# Designing a minibinder against a PHP domain-containing protein

The target is a PHP domain-containing protein from Muribaculaceae, and the binder is a minibinder of 70 residues.

Target sequence: MIDFSAIISTTDRYNFHSHTQYCDGRATMEEMVKAAVADGFEHWGFSPHSPVPIESPCNMSHDSVKAYLDEVTRLKEVYGDRISLYASMEIDYLGAEWGPSNPYFDTLPLDYRIGSVHFVPSADGLIDVDGSEATFIKKMERYFNNDIHYVVNSFYDESIKMVEAGGFDIIGHFDKIGRNAAAFK

Starting design: MELIFKFPKAAKLLFKDMLGVENYEVIIEEDDDDVEVTIKSDDEEILENQVKFLKKFKNIKVVAKLRKRR

Backbone model:
Amino acid sequence: MIDFSAIISTTDRYNFHSHTQYCDGRATMEEMVKAAVADGFEHWGFSPHSPVPIESPCNMSHDSVKAYLDEVTRLKEVYGDRISLYASMEIDYLGAEWGPSNPYFDTLPLDYRIGSVHFVPSADGLIDVDGSEATFIKKMERYFNNDIHYVVNSFYDESIKMVEAGGFDIIGHFDKIGRNAAAFK
Amino acid sequence: MELIFKFPKAAKLLFKDMLGVENYEVIIEEDDDDVEVTIKSDDEEILENQVKFLKKFKNIKVVAKLRKRR
């Protein structure tokens, strides 16, 4: 169990939101740890995008979960006298069926959970509205009839539902929708 | 328009990624045990949604009201 209050009251040298080779990160986890140690970090959390029950190229496969968690354990053993390392996932809230409160995550040895909203409902299903401004503009036309008000309001409605469901320790990105909305206009 | 909200320093990590707002002017001030955040934006709809979202947290106090145009 992490005492986040104790950590943040004693140091600024931490990062609890990072991505790995098991999702959309480009560096290996060990490369990230070596860089974090060299940069003077005292605490570092791995938080790849969790598995999700929908098609998402940025999310970890179910088959990769064990390998990811085994690598965290290995790195804790190798680097633990130099840096505190933590196992986590950034968990997408998709509604009542999947999110940070899903019992699946209780079966995993995670030190903490990040809850995030990246998907907005459309007639064609859940649409990932995170990403580049150019991609966002294309998705607005294709899936949302350019109704930016619907997308903004739905993003926050889903974020509120996630908070009400609970199961997370850290809230992930919410500011991307503001940037994308400004670019769309 | 401005949204001003306040939370204990102990809750800082919960909201760390929220405070990385790239499309707004964000002013962060700390004193004693609290963090106070001012978000400046011309997008009233975004600020209204952020107020609604922030009010779901018991440890956040929304200090200033969103101003409506007209």

The structures here are computed, and every effect on binding is a structure prediction model's reasonable guess, not a laboratory measurement.

## Both helices and the loop after helix 1

The first mutant combines p.Asn23Asp, p.Ile46Phe and p.Lys52His, and together they are predicted to leave the binder a much weaker binder. In the starting design, Asn23 sits in the loop after helix 1, against the target's Gly178 and Arg179. Ile46, on helix 2, packs on the target's Val152, and Lys52, further along that helix, pairs its charge with the target's Asp157 and rests on Ile160. In the mutant, the model can no longer place any of the three new side chains with confidence. Losing lysine's full positive charge beside Asp157 may contribute, but the edits came together and can't be separated. The starting design remains the working design.

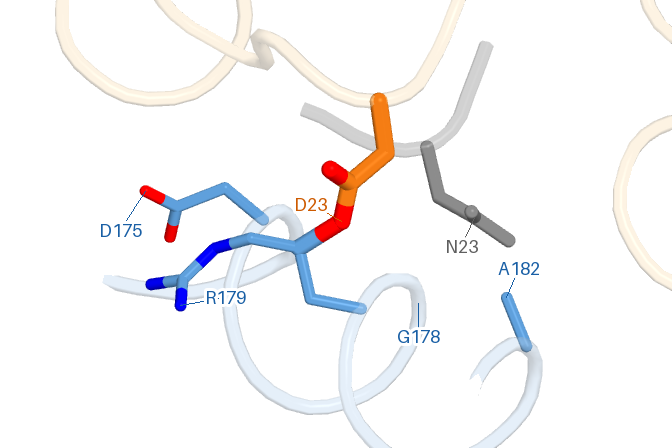
Close-up of p.Asn23Asp, with the old side chain in gray, the new one in orange and the target's Asp175, Gly178, Arg179 and Ala182 in blue. Dashes in these pictures mark polar contacts in a single prediction; only those that persist from model to model count as bonds in the text.

Next come p.Leu14Phe, p.Lys16Phe and p.Phe53Leu. Predicted outcome of the trio: it leaves the complex with the target essentially unchanged. On helix 1, Leu14 touches the target's Phe168, Ile170 and Ile171, while Phe14 keeps only Ile171. Residue 16 moves from the target's Tyr14 to its Phe174. On helix 2, Leu53 gives up Val163 but still lies against Ser159 and Ile160, and adds Tyr156 and Phe174. All three new side chains are hydrophobic and still find hydrophobic partners, which may be why the total balances out. The working design stays as it was.

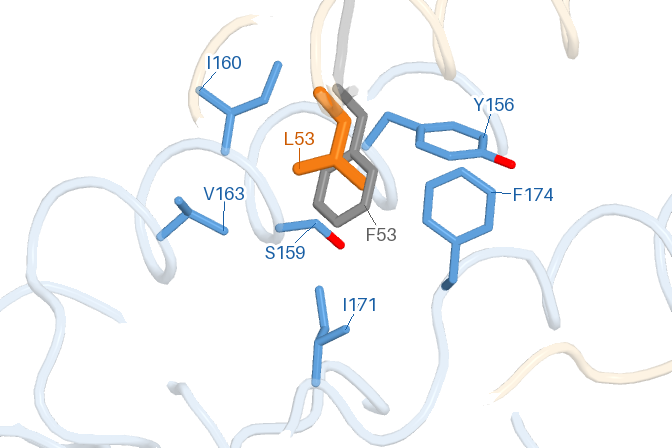
Close-up of p.Phe53Leu near the target's Tyr156, Ser159, Ile160, Val163, Ile171 and Phe174.

## Helix 1, from residue 16 to residue 20

p.Lys16Gln seems to enhance affinity, by the model's estimate. Lys16 lies against the target's Tyr14, whereas the shorter, uncharged Gln16 only grazes Tyr14 and Asn15. Nearby, the binder's Met18 also loses its contact with the target's Ile171. The mutant therefore improves while touching less, and the contacts don't explain it. The edit is carried forward, and the working design now has Gln16.

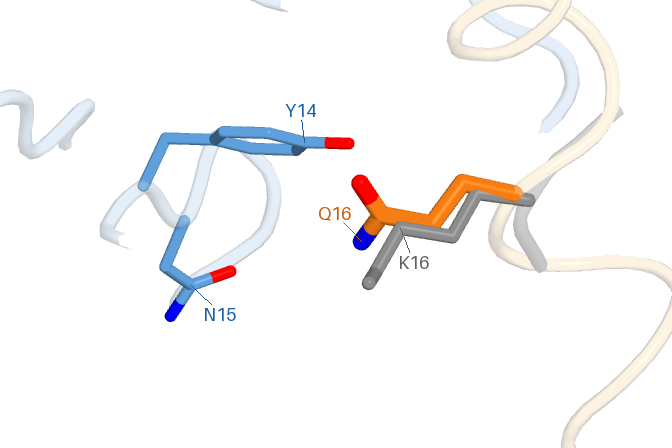
Close-up of p.Lys16Gln beside the target's Tyr14 and Asn15.

The p.Asp17Lys variant is thought to leave this binder less able to bind the target. The binder's Asp17 hydrogen-bonds to the target's His17 and packs on that residue and on Gly172. Lys17 still packs on both, but the hydrogen bond is gone. The likely lesson is that contact alone doesn't replace the polar link an acidic side chain makes here. Asp17 stays in the working design.

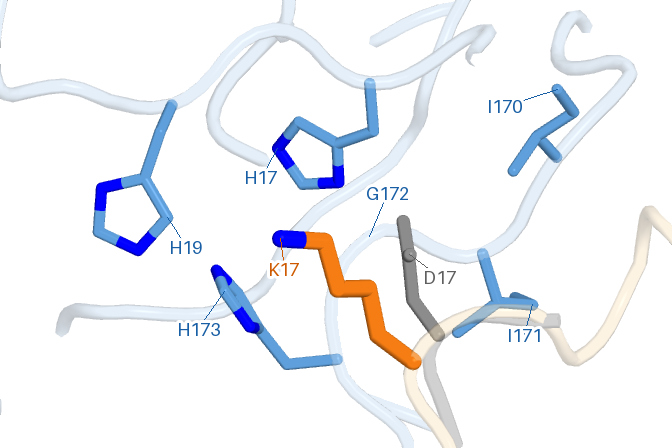
Close-up of p.Asp17Lys among the target's His17, His19, Ile170, Ile171, Gly172 and His173.

A mutant with p.Leu14Phe, p.Asn23Gly and p.Asn49Arg is set against the working design, and its predicted binding to the target is found to be inferior. Phe14 keeps the target's Phe168, Ile170 and Ile171 and adds Asp169. Arg49, on helix 2, is busier than Asn49 was: it holds the hydrogen bond to the target's Asn153, adds another to that residue's backbone, and forms a salt bridge with Asp157. Gly23, having no side chain, loses the packing on Arg179. Elsewhere, the binder's Glu45 loses its salt bridge with the target's Lys185. These losses may outweigh the gains, but no single edit can be blamed. None is kept.

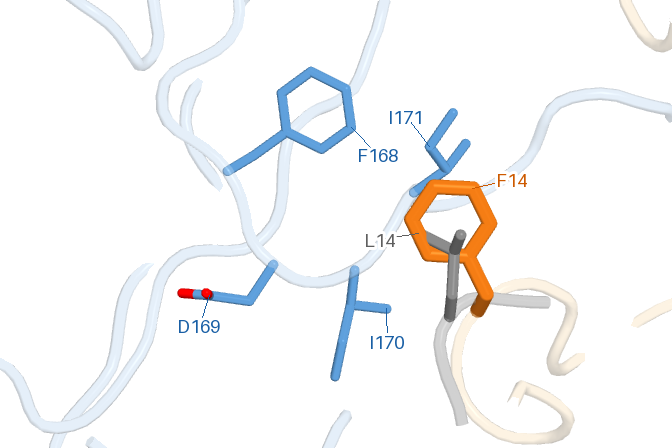
Close-up of p.Leu14Phe against the target's Phe168, Asp169, Ile170 and Ile171.

Computed p.Gly20Lys vs. the working design; predicted outcome positive for binding. Gly20, near the end of helix 1, has no steady contact with the target, and Lys20 does little more than brush Asn15. The one other gain is on helix 2, where the binder's Ile46 now packs on the target's Gly178. Such small changes don't really account for the improvement. Lys20 joins Gln16 in the working design.

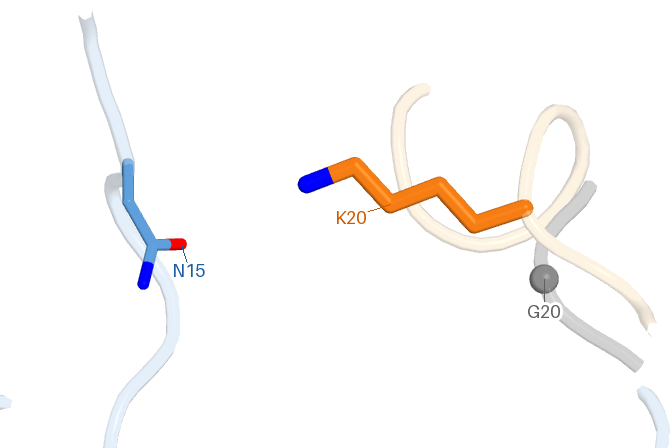
Close-up of p.Gly20Lys near the target's Asn15.

## Around the target's Tyr156 and Asp175

p.Gln50Met is predicted to leave the binder an equally good binder. Gln50, on helix 2, hydrogen-bonds to the target's Tyr156 and packs on it and on Phe174. Met50 can't make that hydrogen bond but stays packed on both rings. A hydrophobic side chain suits two aromatic neighbors, which may offset the lost polar contact. The working design keeps Gln50 for now.

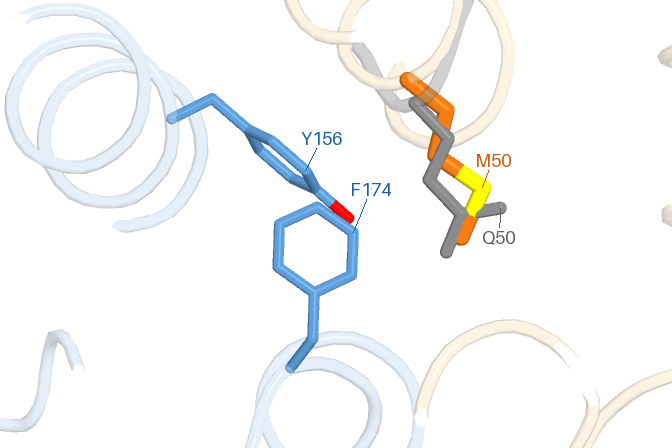
Close-up of p.Gln50Met beside the target's Tyr156 and Phe174.

Predicted outcome of p.Val21Leu: it leaves the complex with the target more or less unchanged. Val21 sits in the loop after helix 1 and packs on the target's Asp175. The slightly larger Leu21 does the same, so one aliphatic side chain appears to stand in for another. Val21 stays.

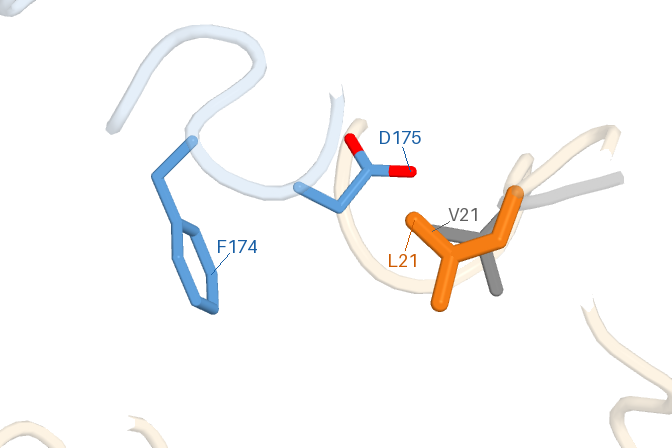
Close-up of p.Val21Leu near the target's Phe174 and Asp175.

The next mutant joins p.Val21Leu, p.Asn23Tyr and p.Gln50Met, and the combination seems to enhance affinity in the model's view. Leu21 again packs on the target's Asp175, and Met50 keeps Tyr156 but not Phe174. Tyr23 reaches further than Asn23 did, covering Gly178 and Ala182 as well as Arg179. Since the other two edits each came out level alone on this same background, the gain points to Tyr23's broad aromatic side chain, or to the three working together; p.Asn23Tyr was not tried alone. All three enter the working design.

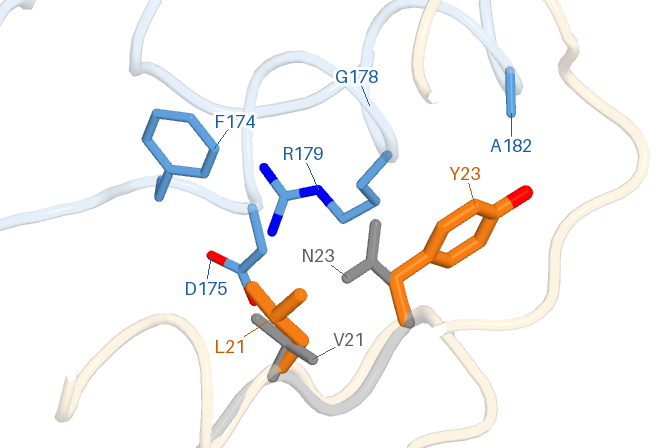
Close-up of p.Asn23Tyr and p.Val21Leu with the target's Phe174, Asp175, Gly178, Arg179 and Ala182.

## From the target's Ile8 to the binder's tail

The p.Lys12Tyr variant is thought to leave this binder less able to bind the target. Lys12, on helix 1, only skims the target's Ile8 and Tyr14, while Tyr12 settles properly against Ile8. Yet other contacts slip: the binder's Gln16 loses the target's Ile170, and Tyr23 loses Gly178. The bulky ring may cost more around it than it earns, even though the binder's Lys56 gains a salt bridge with the target's Glu164. Lys12 stays.

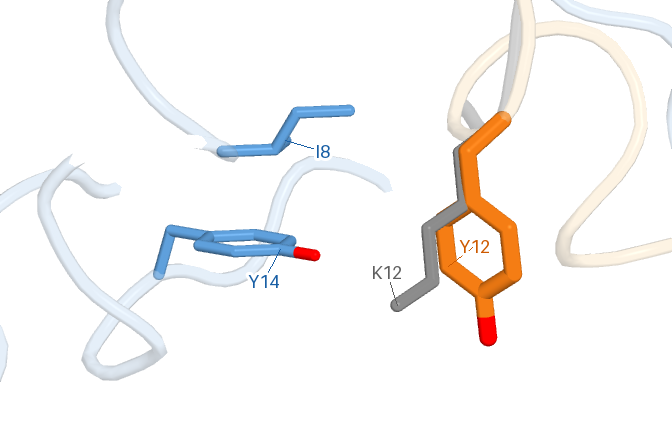
Close-up of p.Lys12Tyr beside the target's Ile8 and Tyr14.

The p.Lys9Arg mutant is set against the working design, and its predicted binding to the target is found to be nearly indistinguishable. Lys9, in the loop before helix 1, makes only light contact with the target's Ile8, and so does Arg9. The positive charge is preserved too, so little has changed. Lys9 stays.

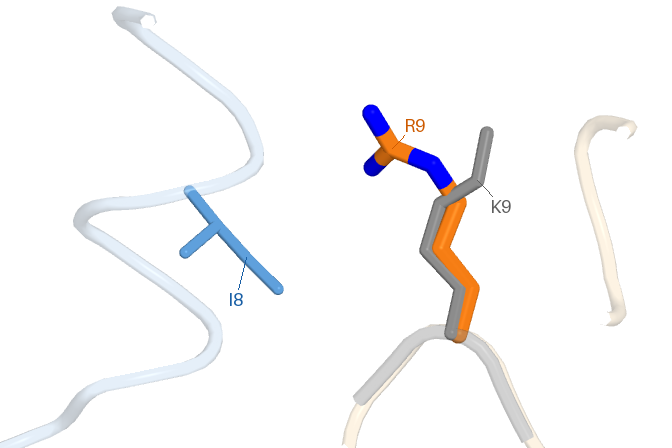
Close-up of p.Lys9Arg near the target's Ile8.

Computed p.Leu19Met, p.Val51Lys and p.Arg70Gln vs. the working design; predicted outcome roughly flat for binding. Residue 19 is on helix 1, 51 on helix 2 and 70 at the end of the chain. None has a steady contact with the target before or after, which fits the result. The working design is unchanged.

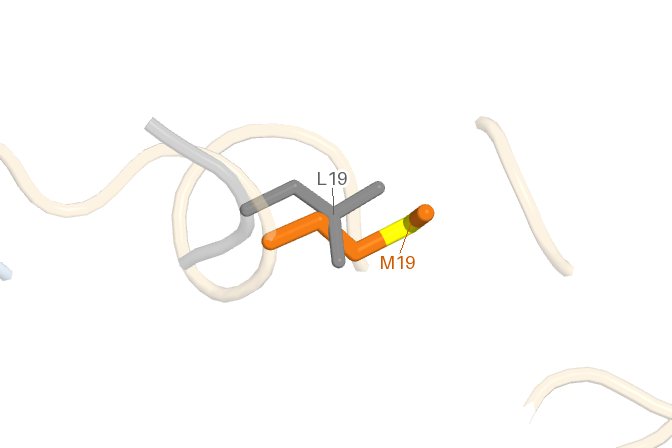
Close-up of p.Leu19Met, with no target residue close enough to be drawn.

p.Arg69Ser is predicted to leave the binder about as good a binder as before. This tail residue has no steady contact with the target in either form, so swapping a large charged side chain for a small polar one matters little. The binder's Leu14 does pick up the target's Ile171, with no clear benefit. Arg69 stays.

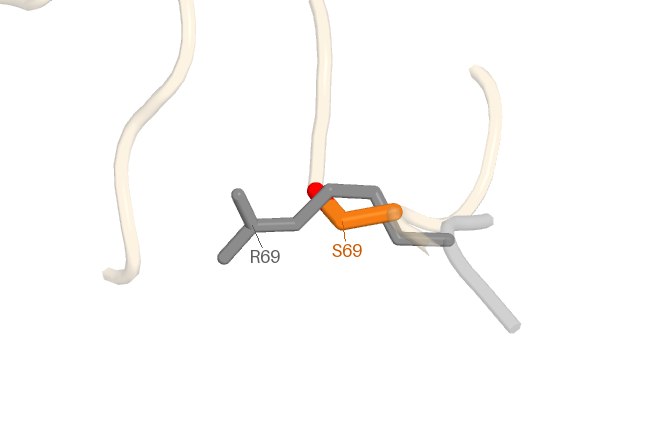
Close-up of p.Arg69Ser, with no target residue close enough to be drawn.

## Helix 2 and its partners on helix 1

Another mutant carries p.Leu21Thr, p.Tyr24Gln and p.Glu45Tyr. Predicted outcome of the three: they leave the complex with the target much the same. Thr21 only grazes the target's His173 and Asp175, and Gln24 loses the faint contacts Tyr24 had with Asp175 and Gly178. On helix 2, Tyr45 gives up Glu45's hydrogen bond to the target's His149 but still packs on His149 and Val152. That aromatic packing may make up for the lost polar link, though the trio can't show it. The working design keeps Leu21, Tyr24 and Glu45.

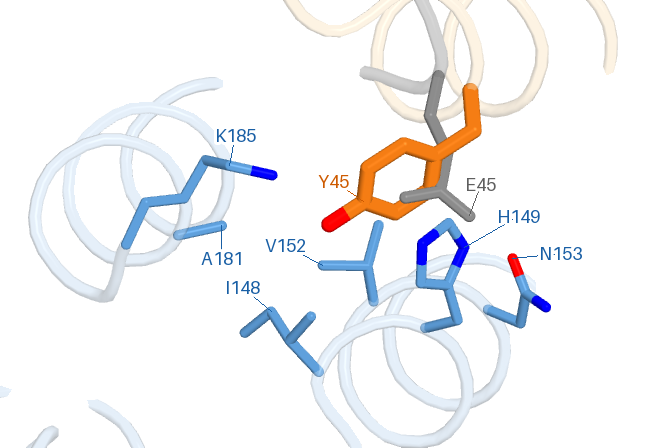
Close-up of p.Glu45Tyr among the target's Ile148, His149, Val152, Asn153, Ala181 and Lys185.

p.Asn49Asp seems to diminish affinity, as the model sees it. Asn49 hydrogen-bonds to the target's Asn153 and packs on Tyr156. Asp49 keeps the packing but not the hydrogen bond, and the binder's Glu45 and Ile46 lose their contacts with Val152 and Gly178 respectively. The two side chains are close in size, so the added negative charge is the likelier culprit. Asn49 stays.

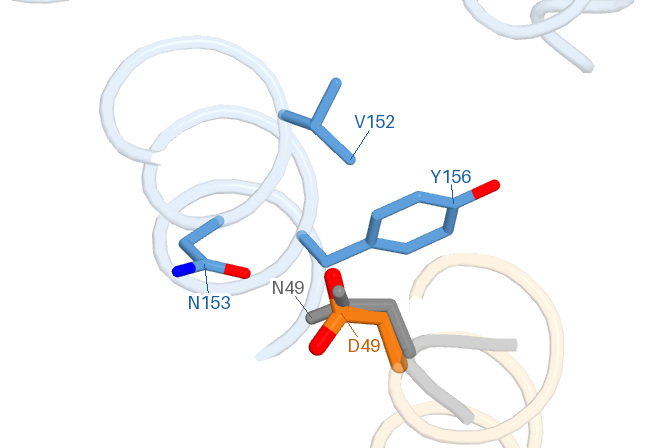
Close-up of p.Asn49Asp near the target's Val152, Asn153 and Tyr156.

At the same position, the p.Asn49Phe variant is thought to leave this binder less able to bind the target. Phe49 packs on the target's Val152, Asn153 and Tyr156, more than Asn49 touches, but it can't hydrogen-bond to Asn153. The binder's Glu45 also loses its packing on His149 and Val152. Here, extra hydrophobic surface seems a poor trade for a neutral polar group. Asn49 stays again.

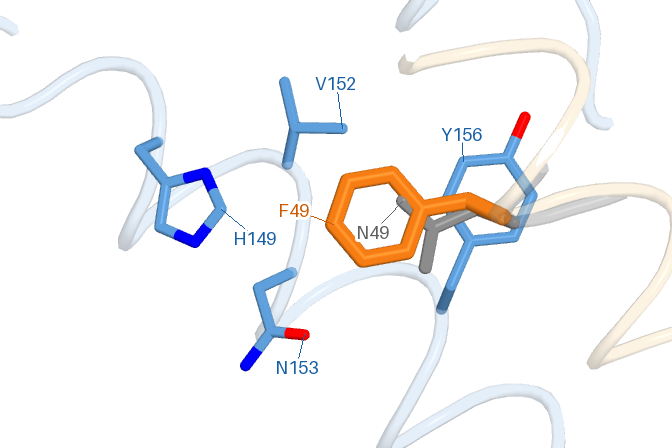
Close-up of p.Asn49Phe with the target's His149, Val152, Asn153 and Tyr156.

A mutant with p.Asp17Gly, p.Glu45Asn and p.Lys52Leu is set against the working design, and its predicted binding to the target is found to be far inferior. Gly17 drops the hydrogen bonds that Asp17 makes to the target's His17 and to the backbone of His173. Asn45 trades the hydrogen bond to His149 for one to Asn153. Leu52 loses the salt bridge with Asp157 and scarcely meets Ile160. Two charged links disappear along with other polar contacts, a plausible cause of the large drop, though the share of each edit is unknown. None is kept.

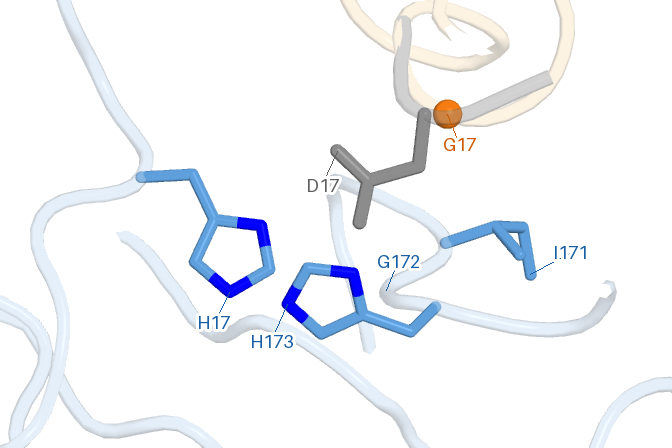
Close-up of p.Asp17Gly near the target's His17, Ile171, Gly172 and His173.

Computed p.Phe53His vs. the working design; predicted outcome negative for binding. Phe53, on helix 2, packs on the target's Ser159, Ile160, Val163, Ile171 and Phe174. His53 gains a hydrogen bond to Ser159 and a contact with Tyr156, but loses Val163 and Ile171. A more polar ring probably suits this largely hydrophobic patch less well. Phe53 stays.

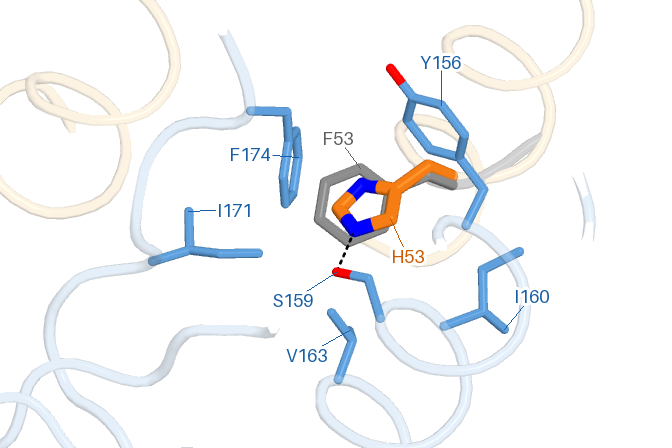
Close-up of p.Phe53His among the target's Tyr156, Ser159, Ile160, Val163, Ile171 and Phe174.

The best design overall is therefore the starting one plus p.Lys16Gln, p.Gly20Lys, p.Val21Leu, p.Asn23Tyr and p.Gln50Met. It is predicted to bind far better than the start.

Final design: MELIFKFPKAAKLLFQDMLKLEYYEVIIEEDDDDVEVTIKSDDEEILENMVKFLKKFKNIKVVAKLRKRR

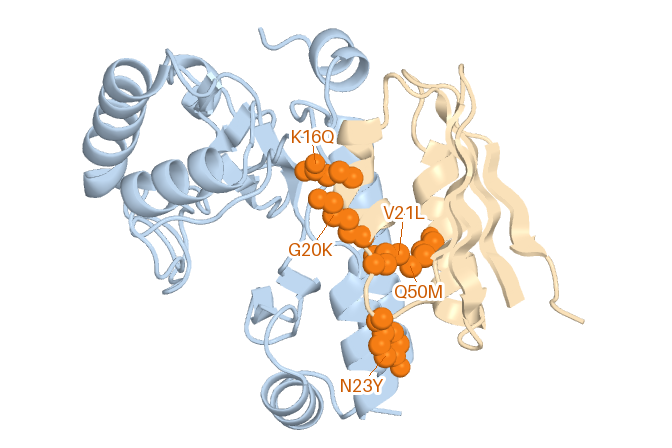
The whole final complex, with the target in pale blue, the binder in pale orange and the side chains that differ from the start as orange spheres.

## What this target wants from a binder

On helix 1, the predictions favor an acidic residue at 17, facing the target's His17 and His173. Lysine there looks worse alone, and glycine appears in a mutant that falls far behind. Glutamine at 16 and lysine at 20 are favored, though their contacts don't say why. Tyrosine at 12 is best avoided. Leu14 packs on a hydrophobic patch; phenylalanine there appears in one level trio and one weaker one, so its effect is open.

In the loop after helix 1, a broad aromatic side chain at 23 is the likeliest source of the combined gain, lying over the target's Gly178, Arg179 and Ala182. Position 21 seems tolerant.

On helix 2, position 49 wants a neutral polar side chain for the target's Asn153: aspartate and phenylalanine both look worse, and arginine appears only in a weaker trio. Position 53 wants a hydrophobic side chain; histidine looks worse, while leucine came out level in company. Lysine at 52, paired with the target's Asp157, is worth keeping, since both mutants lacking it fall far behind, though neither isolates it. Position 50 accepts glutamine or methionine, and 45 remains unsettled.

Residues without steady contact, such as 69, appear free to vary. Above all, the predictions warn against counting contacts: several edits that touch more of the target still come out weaker when they cost a well-placed polar link.